User: Which surface does this nanobody cover on its target, a helix-turn-helix transcriptional regulator from Streptomyces?

Target: MPRPTQPDDRVIARRRRVGEQVRRVREHHNLTQLDVCGRSGVDVATYSRIEQGHSSPKLDTLIRIADAIGCELVDFFR

Starting nanobody: QVQLVESGGGLVQAGGSLRLSCAASGSTSGIVITGWYRQAPGKQRELVAAIQSSGSTDYGDFVKGRFTISRGNAKNTVYLQMNSLSVEDTAVYYCAAISRLGPDRYKQYWGQGTQVTVSS

The two are predicted to dock like this:
Amino acid sequence: MPRPTQPDDRVIARRRRVGEQVRRVREHHNLTQLDVCGRSGVDVATYSRIEQGHSSPKLDTLIRIADAIGCELVDFFR
Amino acid sequence: QVQLVESGGGLVQAGGSLRLSCAASGSTSGIVITGWYRQAPGKQRELVAAIQSSGSTDYGDFVKGRFTISRGNAKNTVYLQMNSLSVEDTAVYYCAAISRLGPDRYKQYWGQGTQVTVSS
Repeated sequence: MPRPTQPDDRVIARRRRVGEQVRRVREHHNLTQLDVCGRSGVDVATYSRIEQGHSSPKLDTLIRIADAIGCELVDFFR
Repeated sequence: QVQLVESGGGLVQAGGSLRLSCAASGSTSGIVITGWYRQAPGKQRELVAAIQSSGSTDYGDFVKGRFTISRGNAKNTVYLQMNSLSVEDTAVYYCAAISRLGPDRYKQYWGQGTQVTVSS
């Protein structure tokens, strides 16, 4: 049976960097977290964890966030 | 235009409870989400709780089940019930709402804030 996998330090660090980039792109567009959640329908707690790097969001969730901000998806990975 | 007015703040002992109210007036039919932020001196403003027009609710991680956001019956008032308060909850609490004005057009409104002070 497969063992449960845990994210390694490199994955955790990069997830936190993506979360930081989501926050920075949002702030660059002068939007609050409530703005993005209201526009995208993403749950507030889910959104907050994404920015903190505490969760691994699905691709569709990141797409909805990018659309809500009005940015390109790739901006979250720079 | 939307105006938001908070009430219910004050001084409370640790372990106590407060209920905050946010009354919205004006062109309120477009509101898609209402939420509470808080800001303590020297700290960044943080999102406490939110309620979507669908009725879906959510909370910041630090809430840990102690707070409940709800909407009044057919009224434009949102409540934050705060239980098991501690000194770390001392902050100015702000109501904010996002209104959809049209396709891809949104505006955020803020209240003036209400002080919550928790004494040990």

Reply: It covers a mostly helical patch where the target's hydrophobic Leu34 and Val44 lie among charged Asp35, Arg39 and Asp43. All structures and outcomes here are computed rather than measured. Numbering is sequential along each chain, not by an antibody scheme. Each variant builds on the template, the best design so far.

User: What do D58A and R105D do?

Reply: Predicted affinity increases, making this the template. In CDR2, binder Asp58 touches target Val44 and hydrogen-bonds to the Ala45 backbone, but sits near negative Asp43. Alanine keeps only the Val44 contact, plausibly relieving repulsion, while binder Gln52 gains a bond to that valine's backbone. Position 105 in CDR3 makes no steady contact either way, though neither swap is isolated.

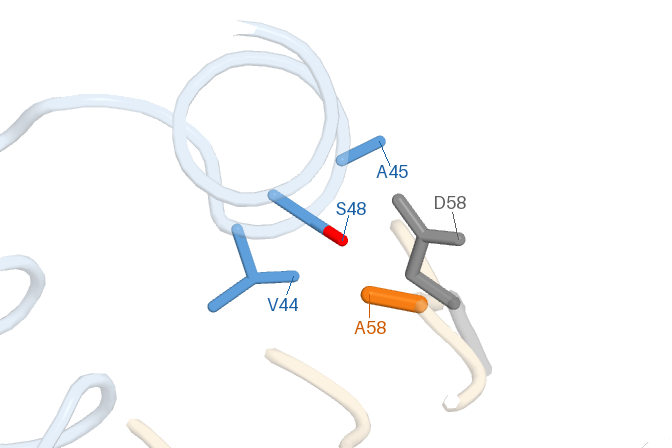
D58A is shown with the old side chain gray, the new one orange, and target Val44, Ala45 and Ser48 blue. Only one of the repeated predictions is pictured each time, with dashes for its possible hydrogen bonds; a bond that most other predictions lack is treated as absent in the text.

User: And S56R with A58V?

Reply: Predicted affinity decreases sharply. The template's CDR2 bonds to target Asp43 through Ser56 and meets Val44 through Ala58. The variant has no reliable pose, perhaps because larger side chains crowd this stretch.

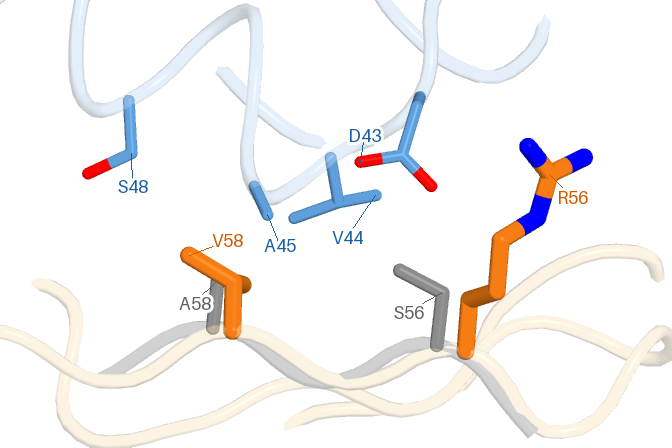
S56R and A58V appear beside target Asp43, Val44 and Ala45.

User: What about I98V and Q108E?

Reply: Predicted affinity increases, and both CDR3 swaps join the template. Valine keeps isoleucine's contact with target Leu34. Glutamate keeps glutamine's hydrogen bond to target Thr32 and adds contact with Asp35, despite their like charges. Binder Gln52 also gains a bond to the target's Val42 backbone, but the contacts single out no cause.

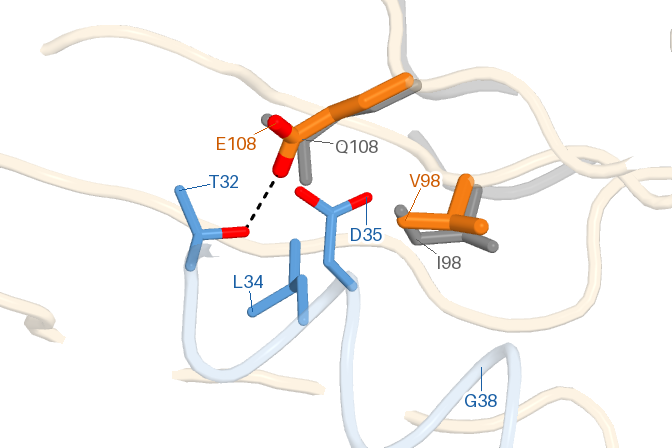
I98V and Q108E appear beside target Thr32, Leu34 and Asp35.

User: How do Q52N and S56W fare?

Reply: There is a large decrease in predicted affinity, with no dependable pose. Binder Gln52 normally bonds to the backbone of target Val42 and Val44. Shorter asparagine may not reach, and tryptophan removes the serine hydroxyl facing target Asp43.

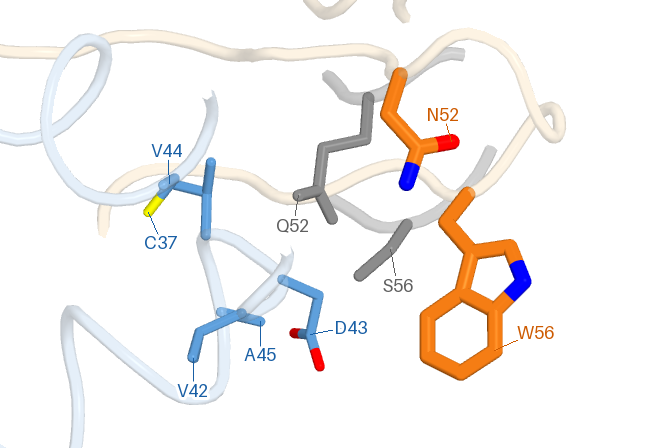
Q52N and S56W appear with target Val42, Asp43 and Val44.

User: And A50W with T57Y?

Reply: Predicted affinity decreases steeply. In CDR2, Ala50 grazes target Leu34 and Val44, and Thr57 grazes Val44 and Ala45. The variant cannot be placed reliably, suggesting that light contact need not mean room for aromatic rings.

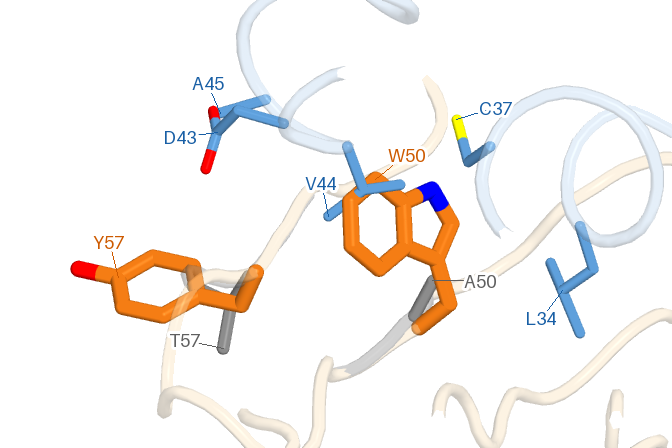
A50W and T57Y are overlaid on the earlier pose near target Leu34, Val44 and Ala45.

User: What about T34I and A96W?

Reply: They greatly decrease predicted affinity and leave the pose uncertain. Thr34 in CDR1 and Ala96 in CDR3 only brush target Leu34. Added bulk could disturb that approach or the nanobody's own fold.

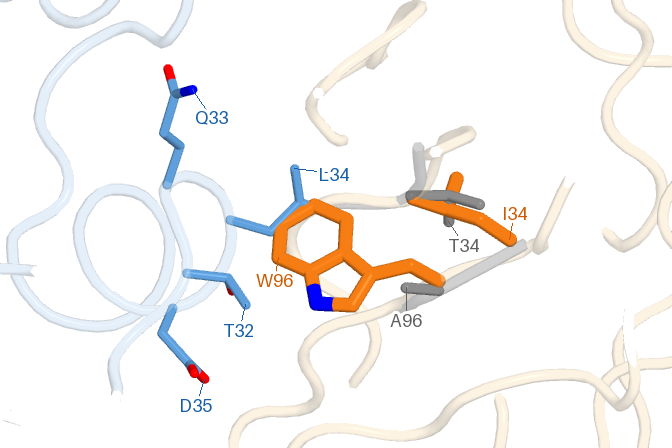
T34I and A96W are overlaid on the earlier pose near target Gln33 and Leu34.

User: And G35V with A97I?

Reply: Predicted affinity again decreases sharply, without a trustworthy pose. Gly35 in CDR1 and Ala97 in CDR3 also skim target Leu34, and branched replacements may not fit.

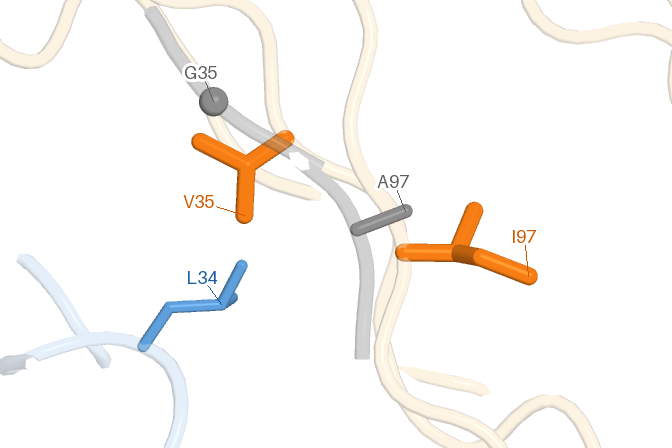
G35V and A97I appear beside target Leu34.

User: What does G35T do alone?

Reply: It produces a large decrease in predicted affinity, and no convincing pose emerges. This isolates binder Gly35, whose lack of a side chain probably leaves room for target Leu34.

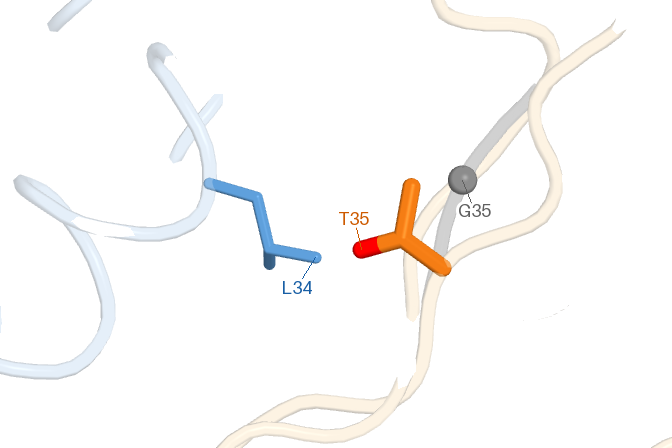
G35T appears beside target Leu34.

User: How about Q52Y and Y59Q?

Reply: Predicted affinity decreases substantially. In CDR2, Tyr52 keeps the bonds to the target backbone but rests against Gly41 instead of Asp43 and Val44, and binder Ser56 loses its bond to Asp43. Binder position 59 trades faint contact with target Ser48 and Gln52 for Ala45. A looser fit along this stretch may be responsible.

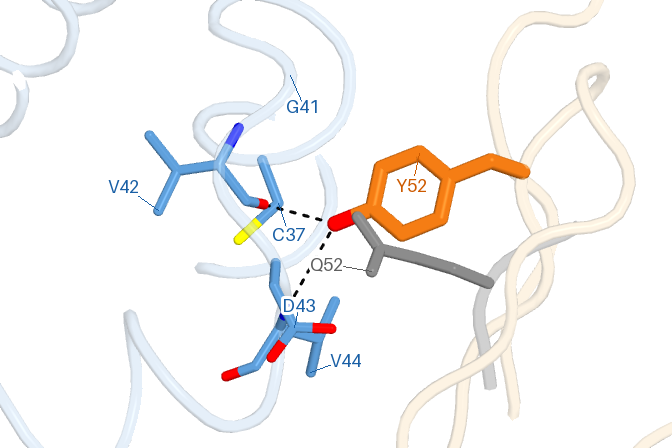
Q52Y appears with target Gly41, Val42, Asp43 and Val44.

User: And I33W with S56R?

Reply: The decrease in predicted affinity is large, and the pose is unresolved. Ile33 in CDR1 lies against target Leu34 and Val44, where tryptophan may be too big. Arginine again replaces the serine bonded to target Asp43, so either swap could be responsible.

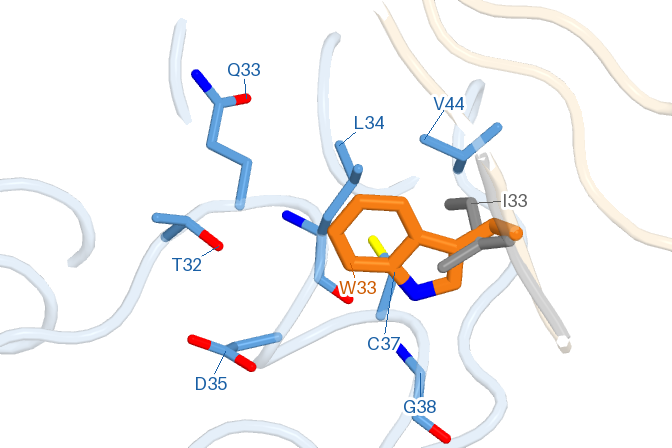
I33W is overlaid on the earlier pose near target Leu34, Cys37 and Val44.

User: What does V98L do?

Reply: Predicted affinity increases greatly, and this becomes the template. Valine contacts only target Leu34, whereas the longer leucine also reaches Asp35, probably filling the space better. Binder Ile33 shifts from target Val44 to Cys37. In the binder's framework, Tyr37 exchanges a bond to the target's Leu34 backbone for one to Gln33, and Asp61 gains one to target His54.

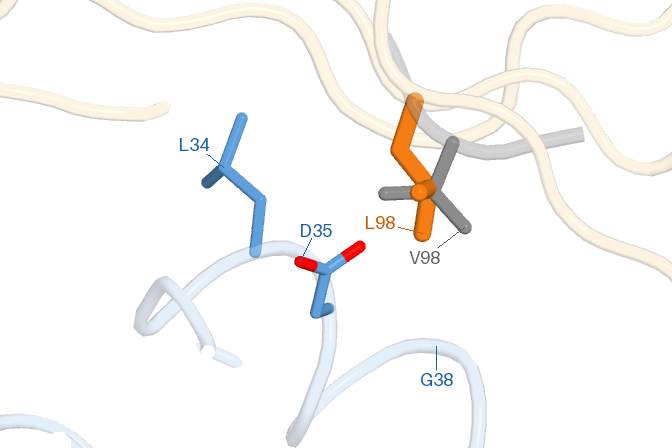
V98L appears beside target Leu34, Asp35 and Gly38.

User: And L98E with D105R?

Reply: Predicted affinity decreases sharply. Binder Glu98 forms a salt bridge with target Arg39, but loses Leu34 and brings negative charge close to Asp35. That trade seems the likelier cause, since binder position 105 still has no steady partner.

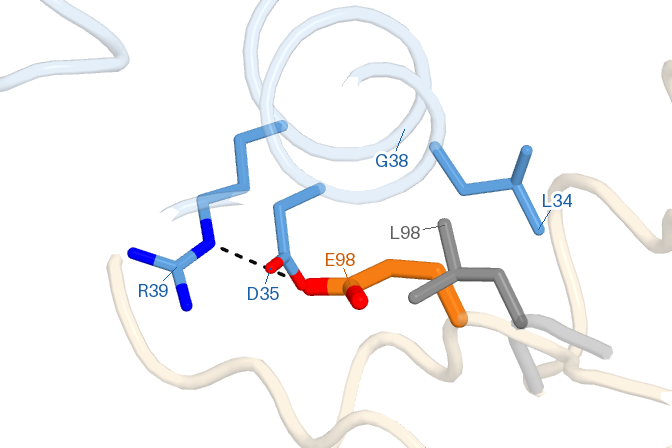
L98E appears with target Leu34, Asp35 and Arg39.

User: What about A50V and S56G?

Reply: They bring a steep decrease in predicted affinity and no settled pose. Valine may crowd target Leu34 and Val44, which alanine just grazes, while glycine lacks the hydroxyl that bonds to target Asp43.

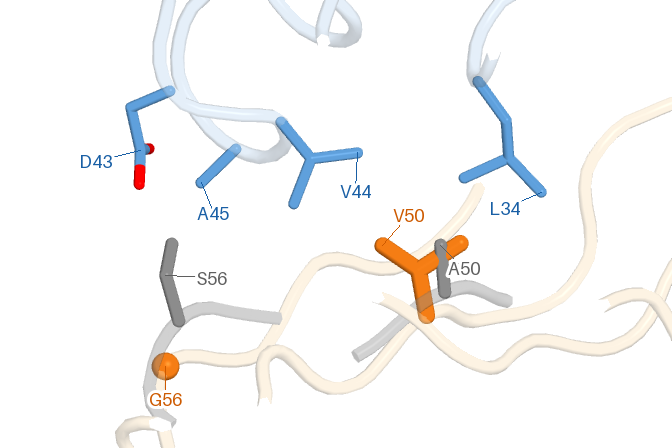
A50V and S56G appear beside target Leu34, Asp43 and Val44.

User: How do S56M and A58I fare?

Reply: Predicted affinity decreases greatly, and the placement is unreliable. Methionine cannot reproduce serine's bond to target Asp43, and isoleucine may be too bulky where alanine meets target Val44.

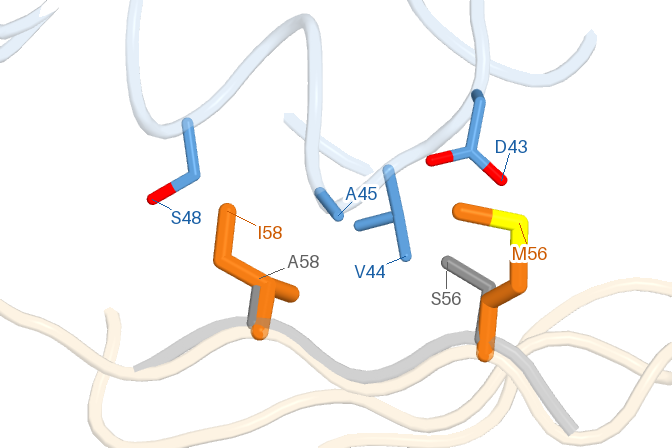
S56M and A58I are overlaid on the earlier pose near target Asp43 and Val44.

User: And A58T with Y106F?

Reply: Predicted affinity decreases by a wide margin. Threonine keeps target Val44, adds Ala45 and bonds to Ser48. In CDR3, phenylalanine still lies against target Gly38 and Arg39 but loses tyrosine's bond to the Gly38 backbone. Binder Tyr37 also loses its bonds to target Gln33. These losses may outweigh threonine's new contacts.

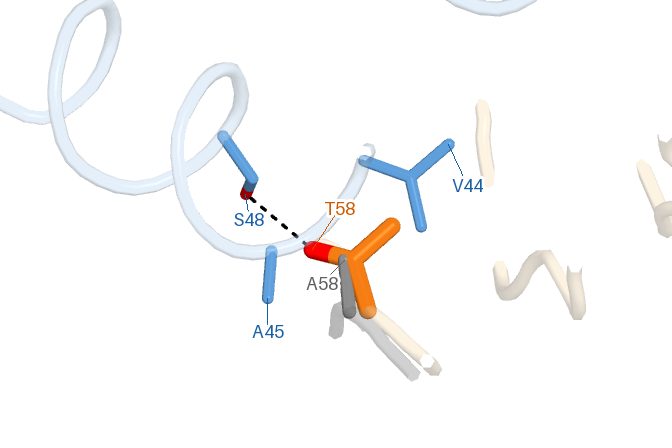
A58T appears beside target Val44, Ala45 and Ser48.

User: What about A58H and Y106D?

Reply: A large decrease in predicted affinity follows, with no credible pose. Histidine may overfill alanine's place beside target Val44, and aspartate removes the ring covering target Gly38 and Arg39.

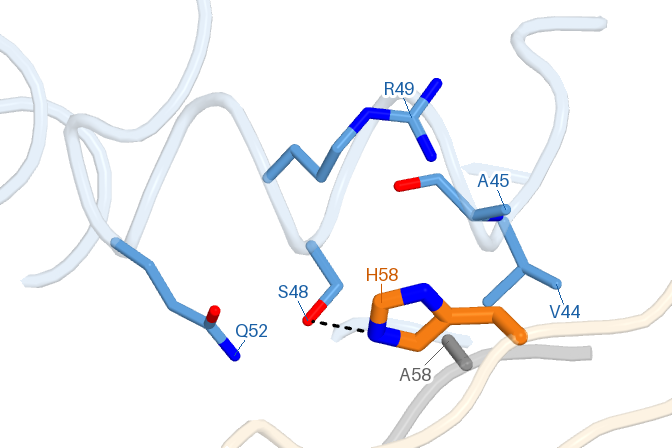
A58H appears with target Val44, Ala45, Ser48 and Arg49.

User: And A50S with Y106K?

Reply: Predicted affinity decreases steeply, leaving the pose in doubt. Serine puts a polar group near hydrophobic target Leu34 and Val44, while lysine replaces tyrosine's ring with a charge that target Arg39 may repel.

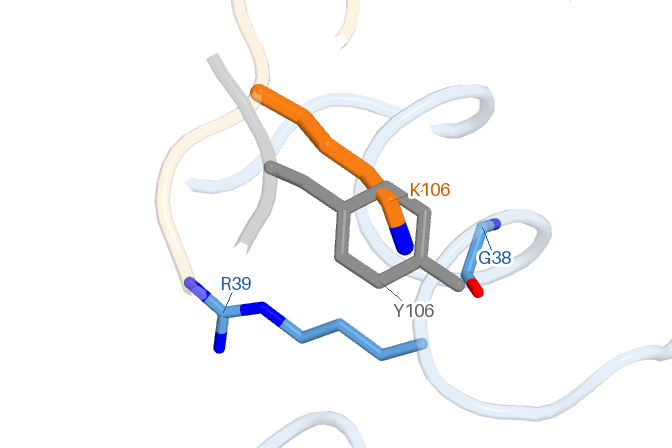
Y106K appears beside target Gly38 and Arg39.

User: Which design ranks highest overall?

Reply: The template that gains V98L does, with predicted affinity far above the start. Its net swaps are D58A, I98L, R105D and Q108E.

Final nanobody: QVQLVESGGGLVQAGGSLRLSCAASGSTSGIVITGWYRQAPGKQRELVAAIQSSGSTAYGDFVKGRFTISRGNAKNTVYLQMNSLSVEDTAVYYCAALSRLGPDDYKEYWGQGTQVTVSS

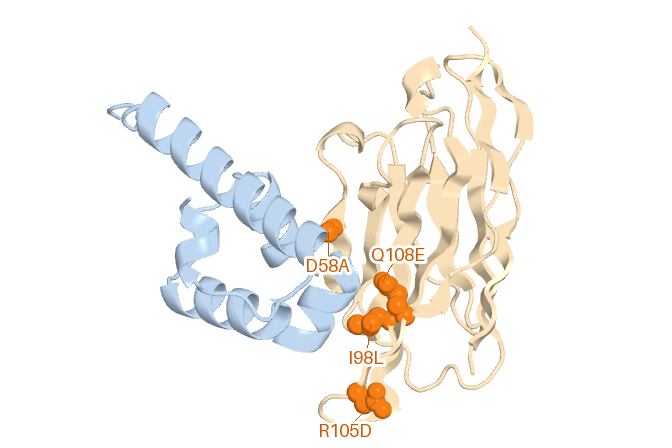
The final complex shows the target pale blue, the binder pale orange, and side chains differing from the start as orange spheres.

User: What does this target want from a binder?

Reply: The predictions favor a close hydrophobic fit around target Leu34 and Val44. On the binder, the clearest evidence supports leucine at 98 and glycine at 35, each probed by a single swap. Paired swaps suggest keeping Ile33 and small alanines at 50 and 58.

Around that core, the favored design makes hydrogen bonds from binder Gln52 and Tyr106 to the target backbone, and from binder Tyr37, Ser56 and Glu108 to target Gln33, Asp43 and Thr32, respectively. The predictions disfavor added bulk at binder positions 35, 50 and 58, acidic side chains at 58 or 98, and variants that give up Ser56 or Tyr106.